The target is protein Ta0236 from Thermoplasma acidophilum: MHDLIMSMAEVDISLDIGTKAVRLARAAASSYLRNEKLPDPPADPIFQEKHGVFTTINTYPGNTLRGCIGFPEPYYPLGEGIIRSSIYAATEDPRFEPMKIDEISHVTFEVSILTQPVEITVNPEDRPKAVHIGRDGLIAVYNGASGLLLPQVATEYRMNPEEFLEALCEKAGLWEGCWKYKKVKISKFQATVFGEKDPEGVVEKR

The starting design is a 68-residue minibinder: RKLSDSESMAKLKALSAKELGPDAKLQVMYWPDERGETSLAILATKDGREYMLYIDDDNEARIKRLRQ

At the center of the site, binder Tyr30 forms a backbone hydrogen bond with Gly70 in a target strand. Binder Met29, Trp31 and Pro32 cover a largely hydrophobic surface that includes target Phe54, Ile69, Phe71, Pro94 and Leu150. Around it lie salt bridges, from binder Asp5, Arg35, Glu50 and Lys64 to target Lys171, Glu156, Arg84 and Glu92, respectively.

All structures and outcomes here are computed, and none has been confirmed by experiment. Each variant is made from, and compared with, the best design so far, called the baseline.

## Variant 1: positions 6 and 35

Mutating serine 6 to histidine and arginine 35 to aspartate is disfavored by the calculation. His6 lacks the serine's hydrogen bonds to the backbone of target Ser146 and Ala172. Asp35 gives up the salt bridge with target Glu156 and brings a like charge to that region. Either loss could be responsible, and the starting design remains the baseline.

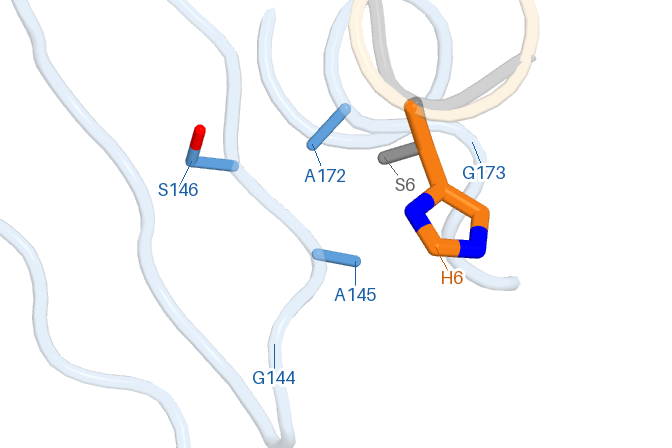
Serine 6 to histidine near target Ala145, Ser146 and Ala172, with the old side chain gray, the new one orange and target residues blue. Each close-up shows one of several predicted models, with close polar atoms joined by dashes; some don't hold up in repeat predictions, and the text doesn't count them.

## Variant 2: position 37

With glutamate 37 to isoleucine, the modelled interface improves slightly. The glutamate hydrogen-bonds to target Tyr157; isoleucine cannot, but it lies against that ring and also reaches target Val153. The benefit may come from the added nonpolar contact or from removing a negative charge near target Glu156. Ile37 enters the baseline.

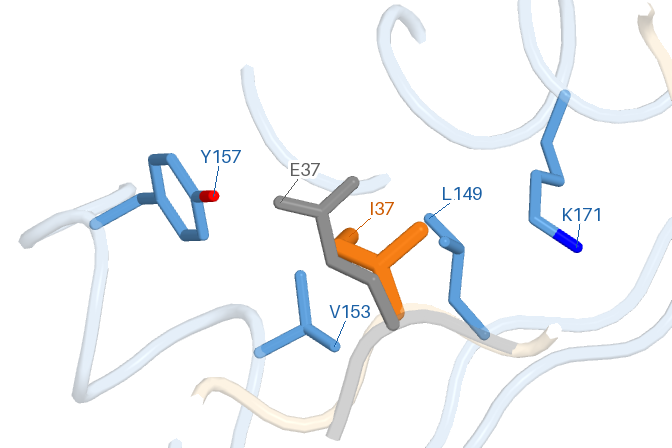
Glutamate 37 to isoleucine, with target Leu149, Val153, Tyr157 and Lys171.

## Variant 3: positions 6 and 32

Changing serine 6 to phenylalanine and proline 32 to tyrosine leaves predicted binding about the same. Phe6 trades the serine's hydrogen bonds for contact with target Gly144. The new tyrosine keeps the proline's contacts with target Phe54, Cys68 and Leu150 and adds a hydrogen bond to Thr56. A gain may be offsetting a loss. Neither mutation is kept.

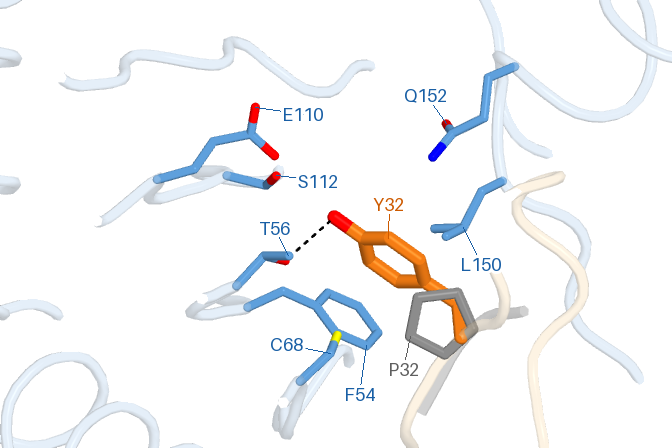
Proline 32 to tyrosine, with target Phe54, Thr56, Cys68 and Leu150.

## Variant 4: position 27

Glutamine 27 to glutamate makes little difference to the calculation. In the binder's first strand, both side chains rest against target Tyr75, and the glutamate adds a hydrogen bond to Tyr76. Such a bond may gain little because it replaces bonds to water. The baseline stands.

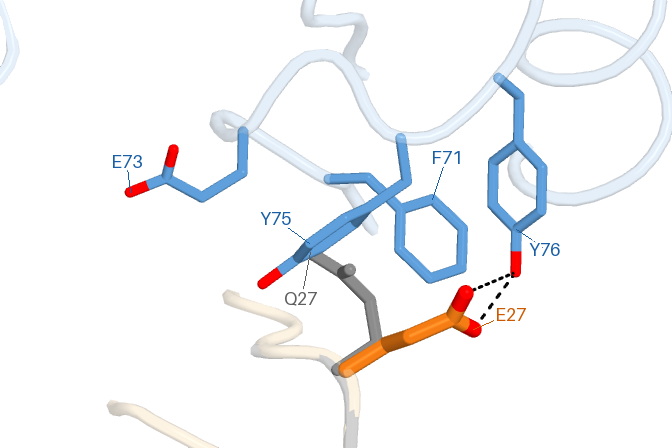
Glutamine 27 to glutamate, with target Phe71, Glu73, Tyr75 and Tyr76.

## Variant 5: positions 13 and 35

Lysine 13 to glutamate with arginine 35 to asparagine is predicted to be roughly neutral. Position 13, in the binder's helix, has no lasting contact with the target in either form. Asn35 loses the salt bridge to target Glu156 but hydrogen-bonds to Tyr157, which suggests that this loop's bridge is replaceable. Both mutations are set aside.

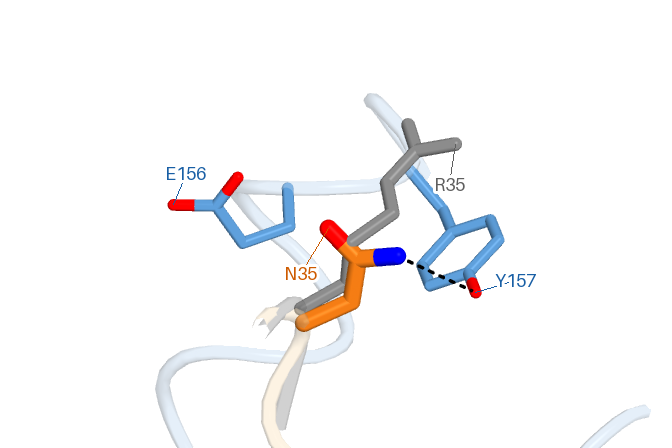
Arginine 35 to asparagine, with target Glu156 and Tyr157.

## Variant 6: positions 4 and 37

After serine 4 to tryptophan and isoleucine 37 to tyrosine, predicted binding is far weaker. Trp4 presses against target Glu170, Lys171 and Gly173, which the serine only grazes, and Tyr37 extends to target Leu149. Meanwhile, binder Asp5 and Ser6 lose hydrogen bonds to the backbone of target Leu148 and Ser146. One or both large rings may be displacing the start of the binder's helix, and the pair is dropped.

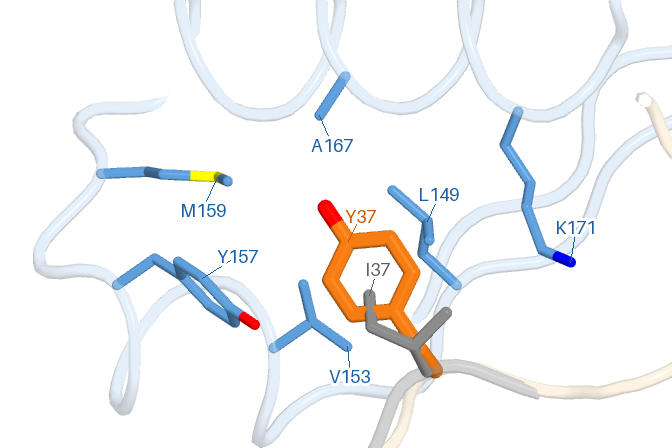
Isoleucine 37 to tyrosine, with target Leu149, Val153, Tyr157 and Lys171.

## Variant 7: positions 31 and 35

Tryptophan 31 to alanine and arginine 35 to asparagine leave the modelled interface about as good as before. Alanine surrenders most of the tryptophan's contact with target Ile69, Pro94 and Arg95, while Asn35 again loses the bridge to target Glu156. The contacts do not explain why this costs so little, but the large ring appears dispensable. The baseline is unchanged.

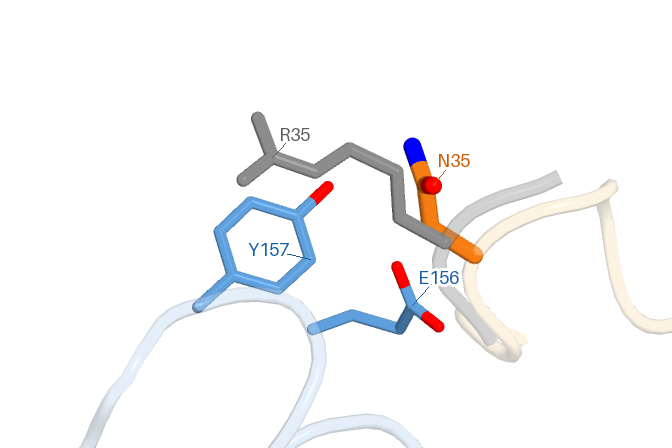
Arginine 35 to asparagine beside target Glu156 and Tyr157.

## Variant 8: position 64

Mutating lysine 64 to aspartate has no clear effect on predicted binding. From the binder's last strand, the lysine makes a salt bridge with target Glu92 and a hydrogen bond to its backbone; the aspartate makes no persistent contact. The ion pair probably contributes little, as is common where water can reach it. Lys64 stays.

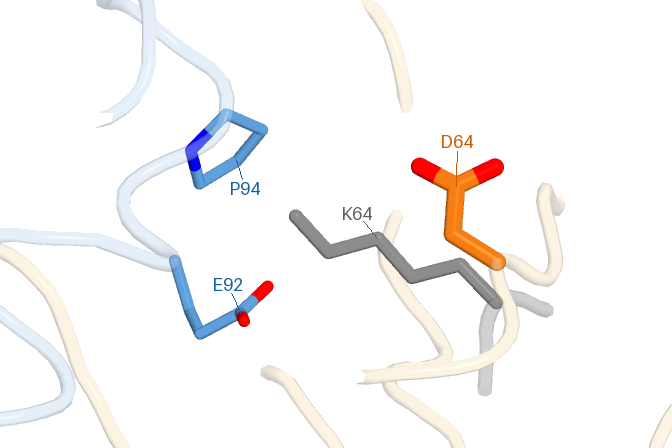
Lysine 64 to aspartate, with target Glu92 and Pro94.

## Variant 9: positions 31 and 38

With tryptophan 31 to methionine and threonine 38 to tryptophan, the modelled interface deteriorates. Met31 still touches target Ile69 and Pro94. Trp38 gains contact with target Phe54 and Leu148 but loses the threonine's hydrogen bonds to Lys171. Since position 31 tolerates alanine in variant 7, Trp38 is the likelier cause, though it is not tested alone. Neither is carried forward.

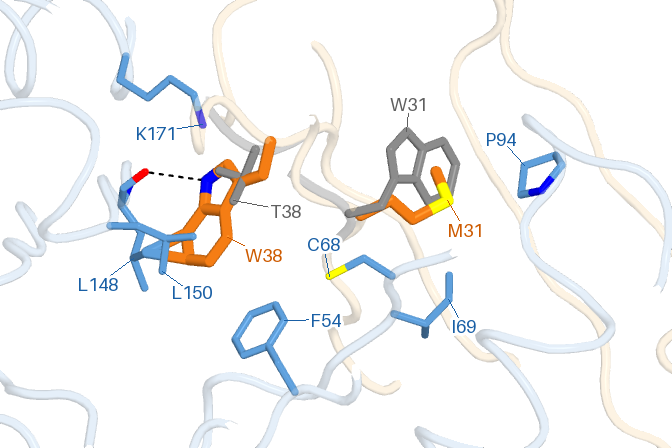
Threonine 38 to tryptophan and tryptophan 31 to methionine, with target Phe54, Ile69, Pro94, Leu148 and Lys171.

## Variant 10: positions 6 and 50

Serine 6 to leucine plus glutamate 50 to arginine is predicted to diminish binding. Leucine cannot make the serine's hydrogen bonds, and neighboring Asp5 loses its bond to the backbone of target Leu148. Arg50 abandons target Arg84 and Tyr88 for target Tyr32 and Glu92. The new partners apparently do not cover the combined losses, so the baseline holds.

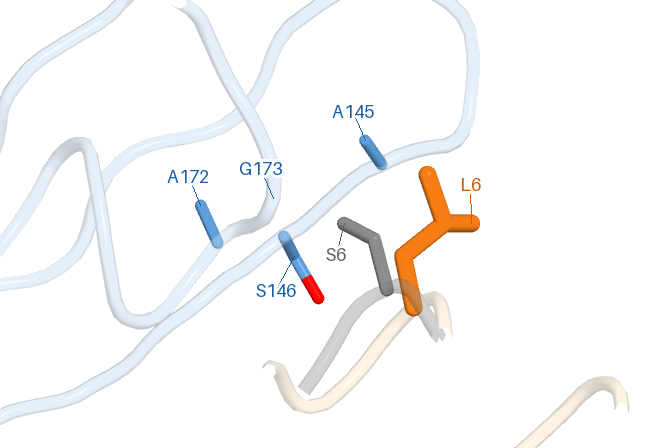
Serine 6 to leucine, with target Ala145, Ser146, Ala172 and Gly173.

## Variant 11: positions 25 and 32

The combination of lysine 25 to arginine and proline 32 to aspartate is disfavored by the calculation. Arg25 gains a hydrogen bond to target Tyr75, but Asp32 loses the proline's contact with target Phe54 and Leu150, and binder Arg35 disengages from Glu156. A carboxylate plausibly suits this hydrophobic patch less well than proline or tyrosine does. The variant is discarded.

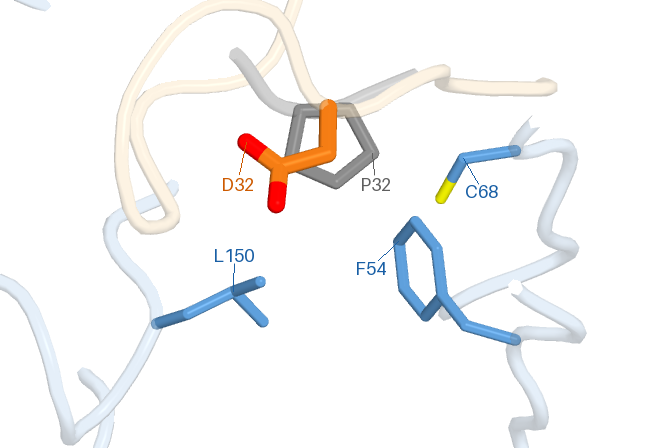
Proline 32 to aspartate, with target Phe54, Cys68 and Leu150.

## Variant 12: positions 35 and 37

Arginine 35 to asparagine with isoleucine 37 to glutamate gives weaker predicted binding. Both new residues hydrogen-bond to target Tyr157, but the bridge to Glu156 and the contact with Val153 disappear. Asn35 is tolerated in variants 5 and 7, so suspicion falls on Glu37, whose charge may be less welcome without the arginine nearby. Neither mutation is adopted.

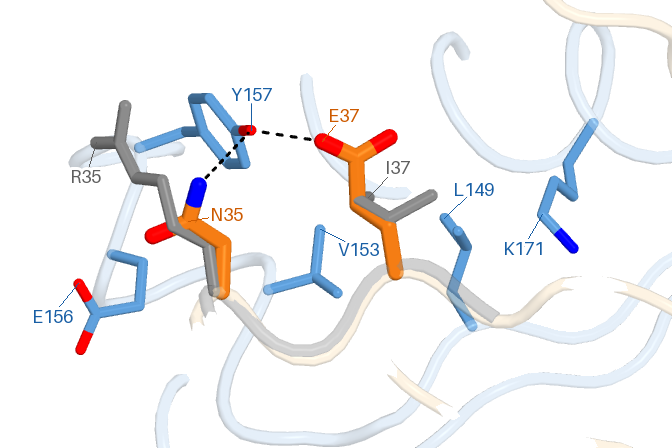
Arginine 35 to asparagine and isoleucine 37 to glutamate, with target Val153, Glu156 and Tyr157.

## Variant 13: positions 31 and 37

Tryptophan 31 to leucine plus isoleucine 37 to asparagine is predicted to boost binding. Leu31 covers target Ile69 and Pro94 with less bulk, letting go of Arg95. Asn37 gives up target Val153 but hydrogen-bonds to Tyr157, as the original glutamate does, now without a charge. A neater fit at 31, a neutral hydrogen bond at 37, or both could explain the gain. Both join the baseline.

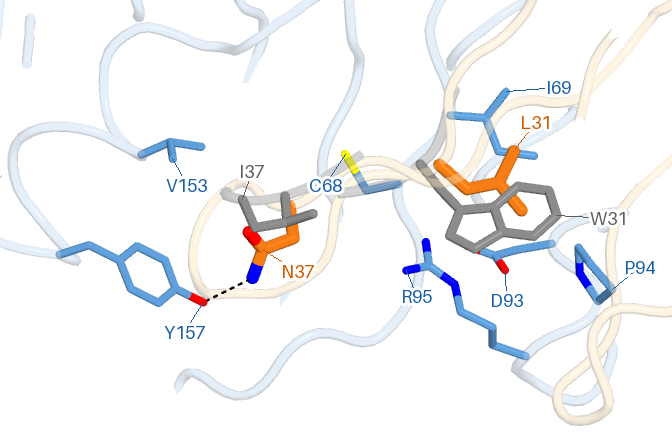
Tryptophan 31 to leucine and isoleucine 37 to asparagine, with target Ile69, Pro94, Arg95 and Tyr157.

## Variant 14: positions 27 and 43

On changing glutamine 27 to methionine and leucine 43 to valine, the modelled interface deteriorates. Met27 reaches target Phe71 but loses Tyr76, while the shorter Val43 no longer touches Phe71. Binder Glu50 also loses its links to target Arg84 and Tyr88. Shortening position 43 may loosen this region, although the two effects cannot be separated. The baseline is retained.

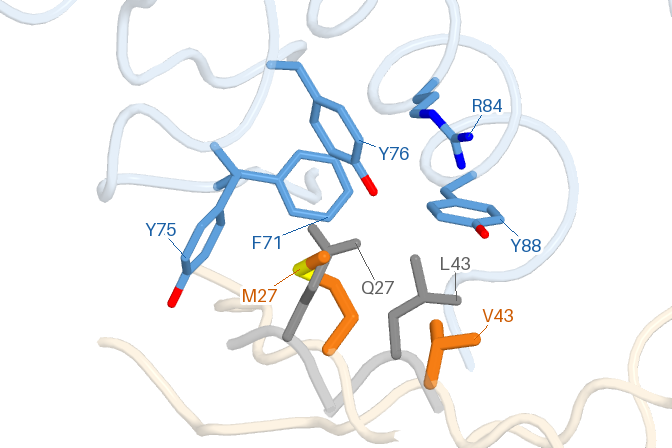
Glutamine 27 to methionine and leucine 43 to valine, with target Phe71, Tyr75, Tyr76, Arg84 and Tyr88.

## Variant 15: positions 27 and 28

Glutamine 27 to leucine with valine 28 to glutamate is slightly favored by the calculation. Leu27 forgoes a hydrogen bond to target Tyr76 and nestles among the rings of Phe71, Tyr75 and Tyr76. Position 28 only brushes the target before and after, so the leucine's hydrophobic fit is the likelier, though unproven, source of the gain. Both are carried forward.

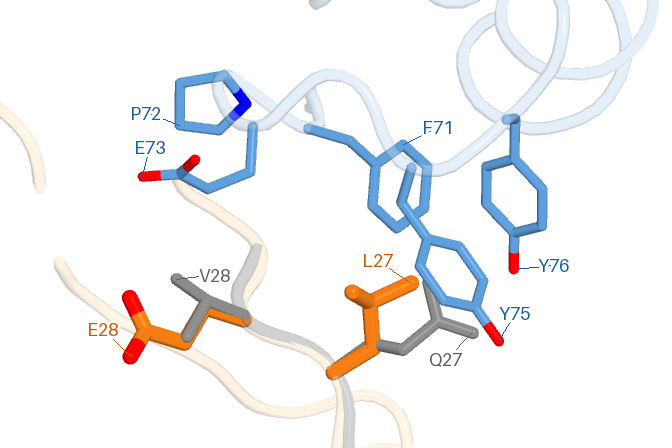
Glutamine 27 to leucine and valine 28 to glutamate, with target Phe71, Pro72, Tyr75 and Tyr76.

## Variant 16: position 54

Tyrosine 54 to isoleucine leaves predicted binding essentially level. The tyrosine, in the binder's third strand, leans on target Pro94, which isoleucine scarcely reaches. That contact seems minor, or is offset by small shifts elsewhere. Tyr54 remains.

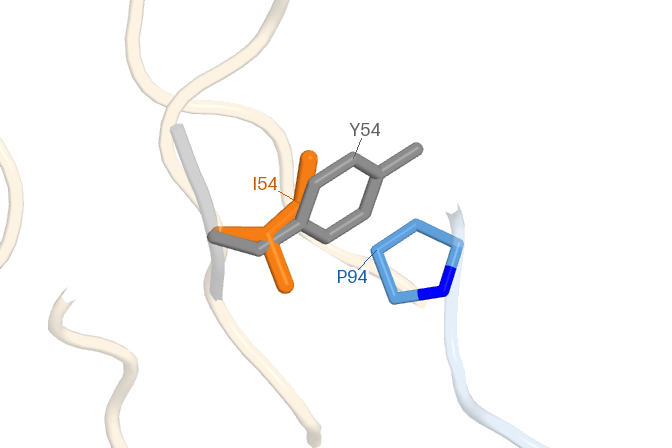
Tyrosine 54 to isoleucine, with target Pro94.

## What the target wants

The best design overall is variant 15: RKLSDSESMAKLKALSAKELGPDAKLLEMYLPDERGNTSLAILATKDGREYMLYIDDDNEARIKRLRQ

It carries Leu27, Glu28, Leu31 and Asn37. Its predicted binding is far stronger than the starting design's, and its interface is modelled with confidence.

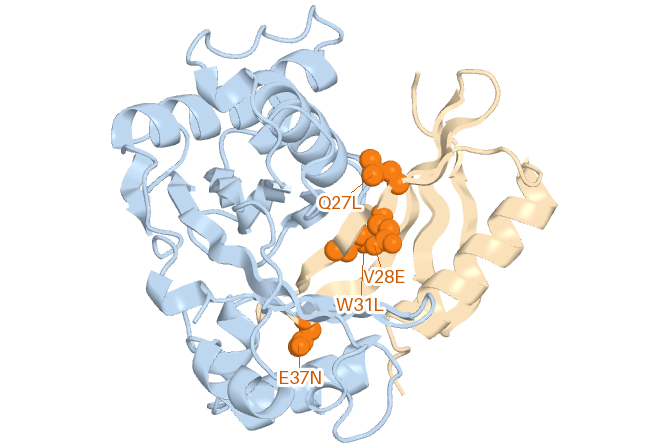
The final complex, with the target pale blue, the binder pale orange and side chains that differ from the start as orange spheres.

The predictions favor a largely hydrophobic first strand in the binder. Leu27 meets the target's aromatic cluster, Leu31 covers Ile69 and Pro94, and Pro32 sits against Phe54 and Leu150. Binder Met29 and Tyr30 complete this core but are never varied.

Around it, the predictions favor compact polar side chains on the binder: Asp5 and Ser6 bonding to the target backbone, Thr38 to Lys171, and an uncharged Asn37 to Tyr157. Binder Leu43 and Glu50 also appear worth keeping, whereas the salt bridges from Arg35 and Lys64 and the ring of Tyr54 seem replaceable.

The calculation disfavors variants with large aromatics at binder positions 4, 37 or 38, acids at 32, 35 or 37, arginine at 50 or valine at 43, though most of this evidence comes from paired mutations. Overall, it favors moderate-sized hydrophobic residues at the center that leave the surrounding hydrogen bonds intact.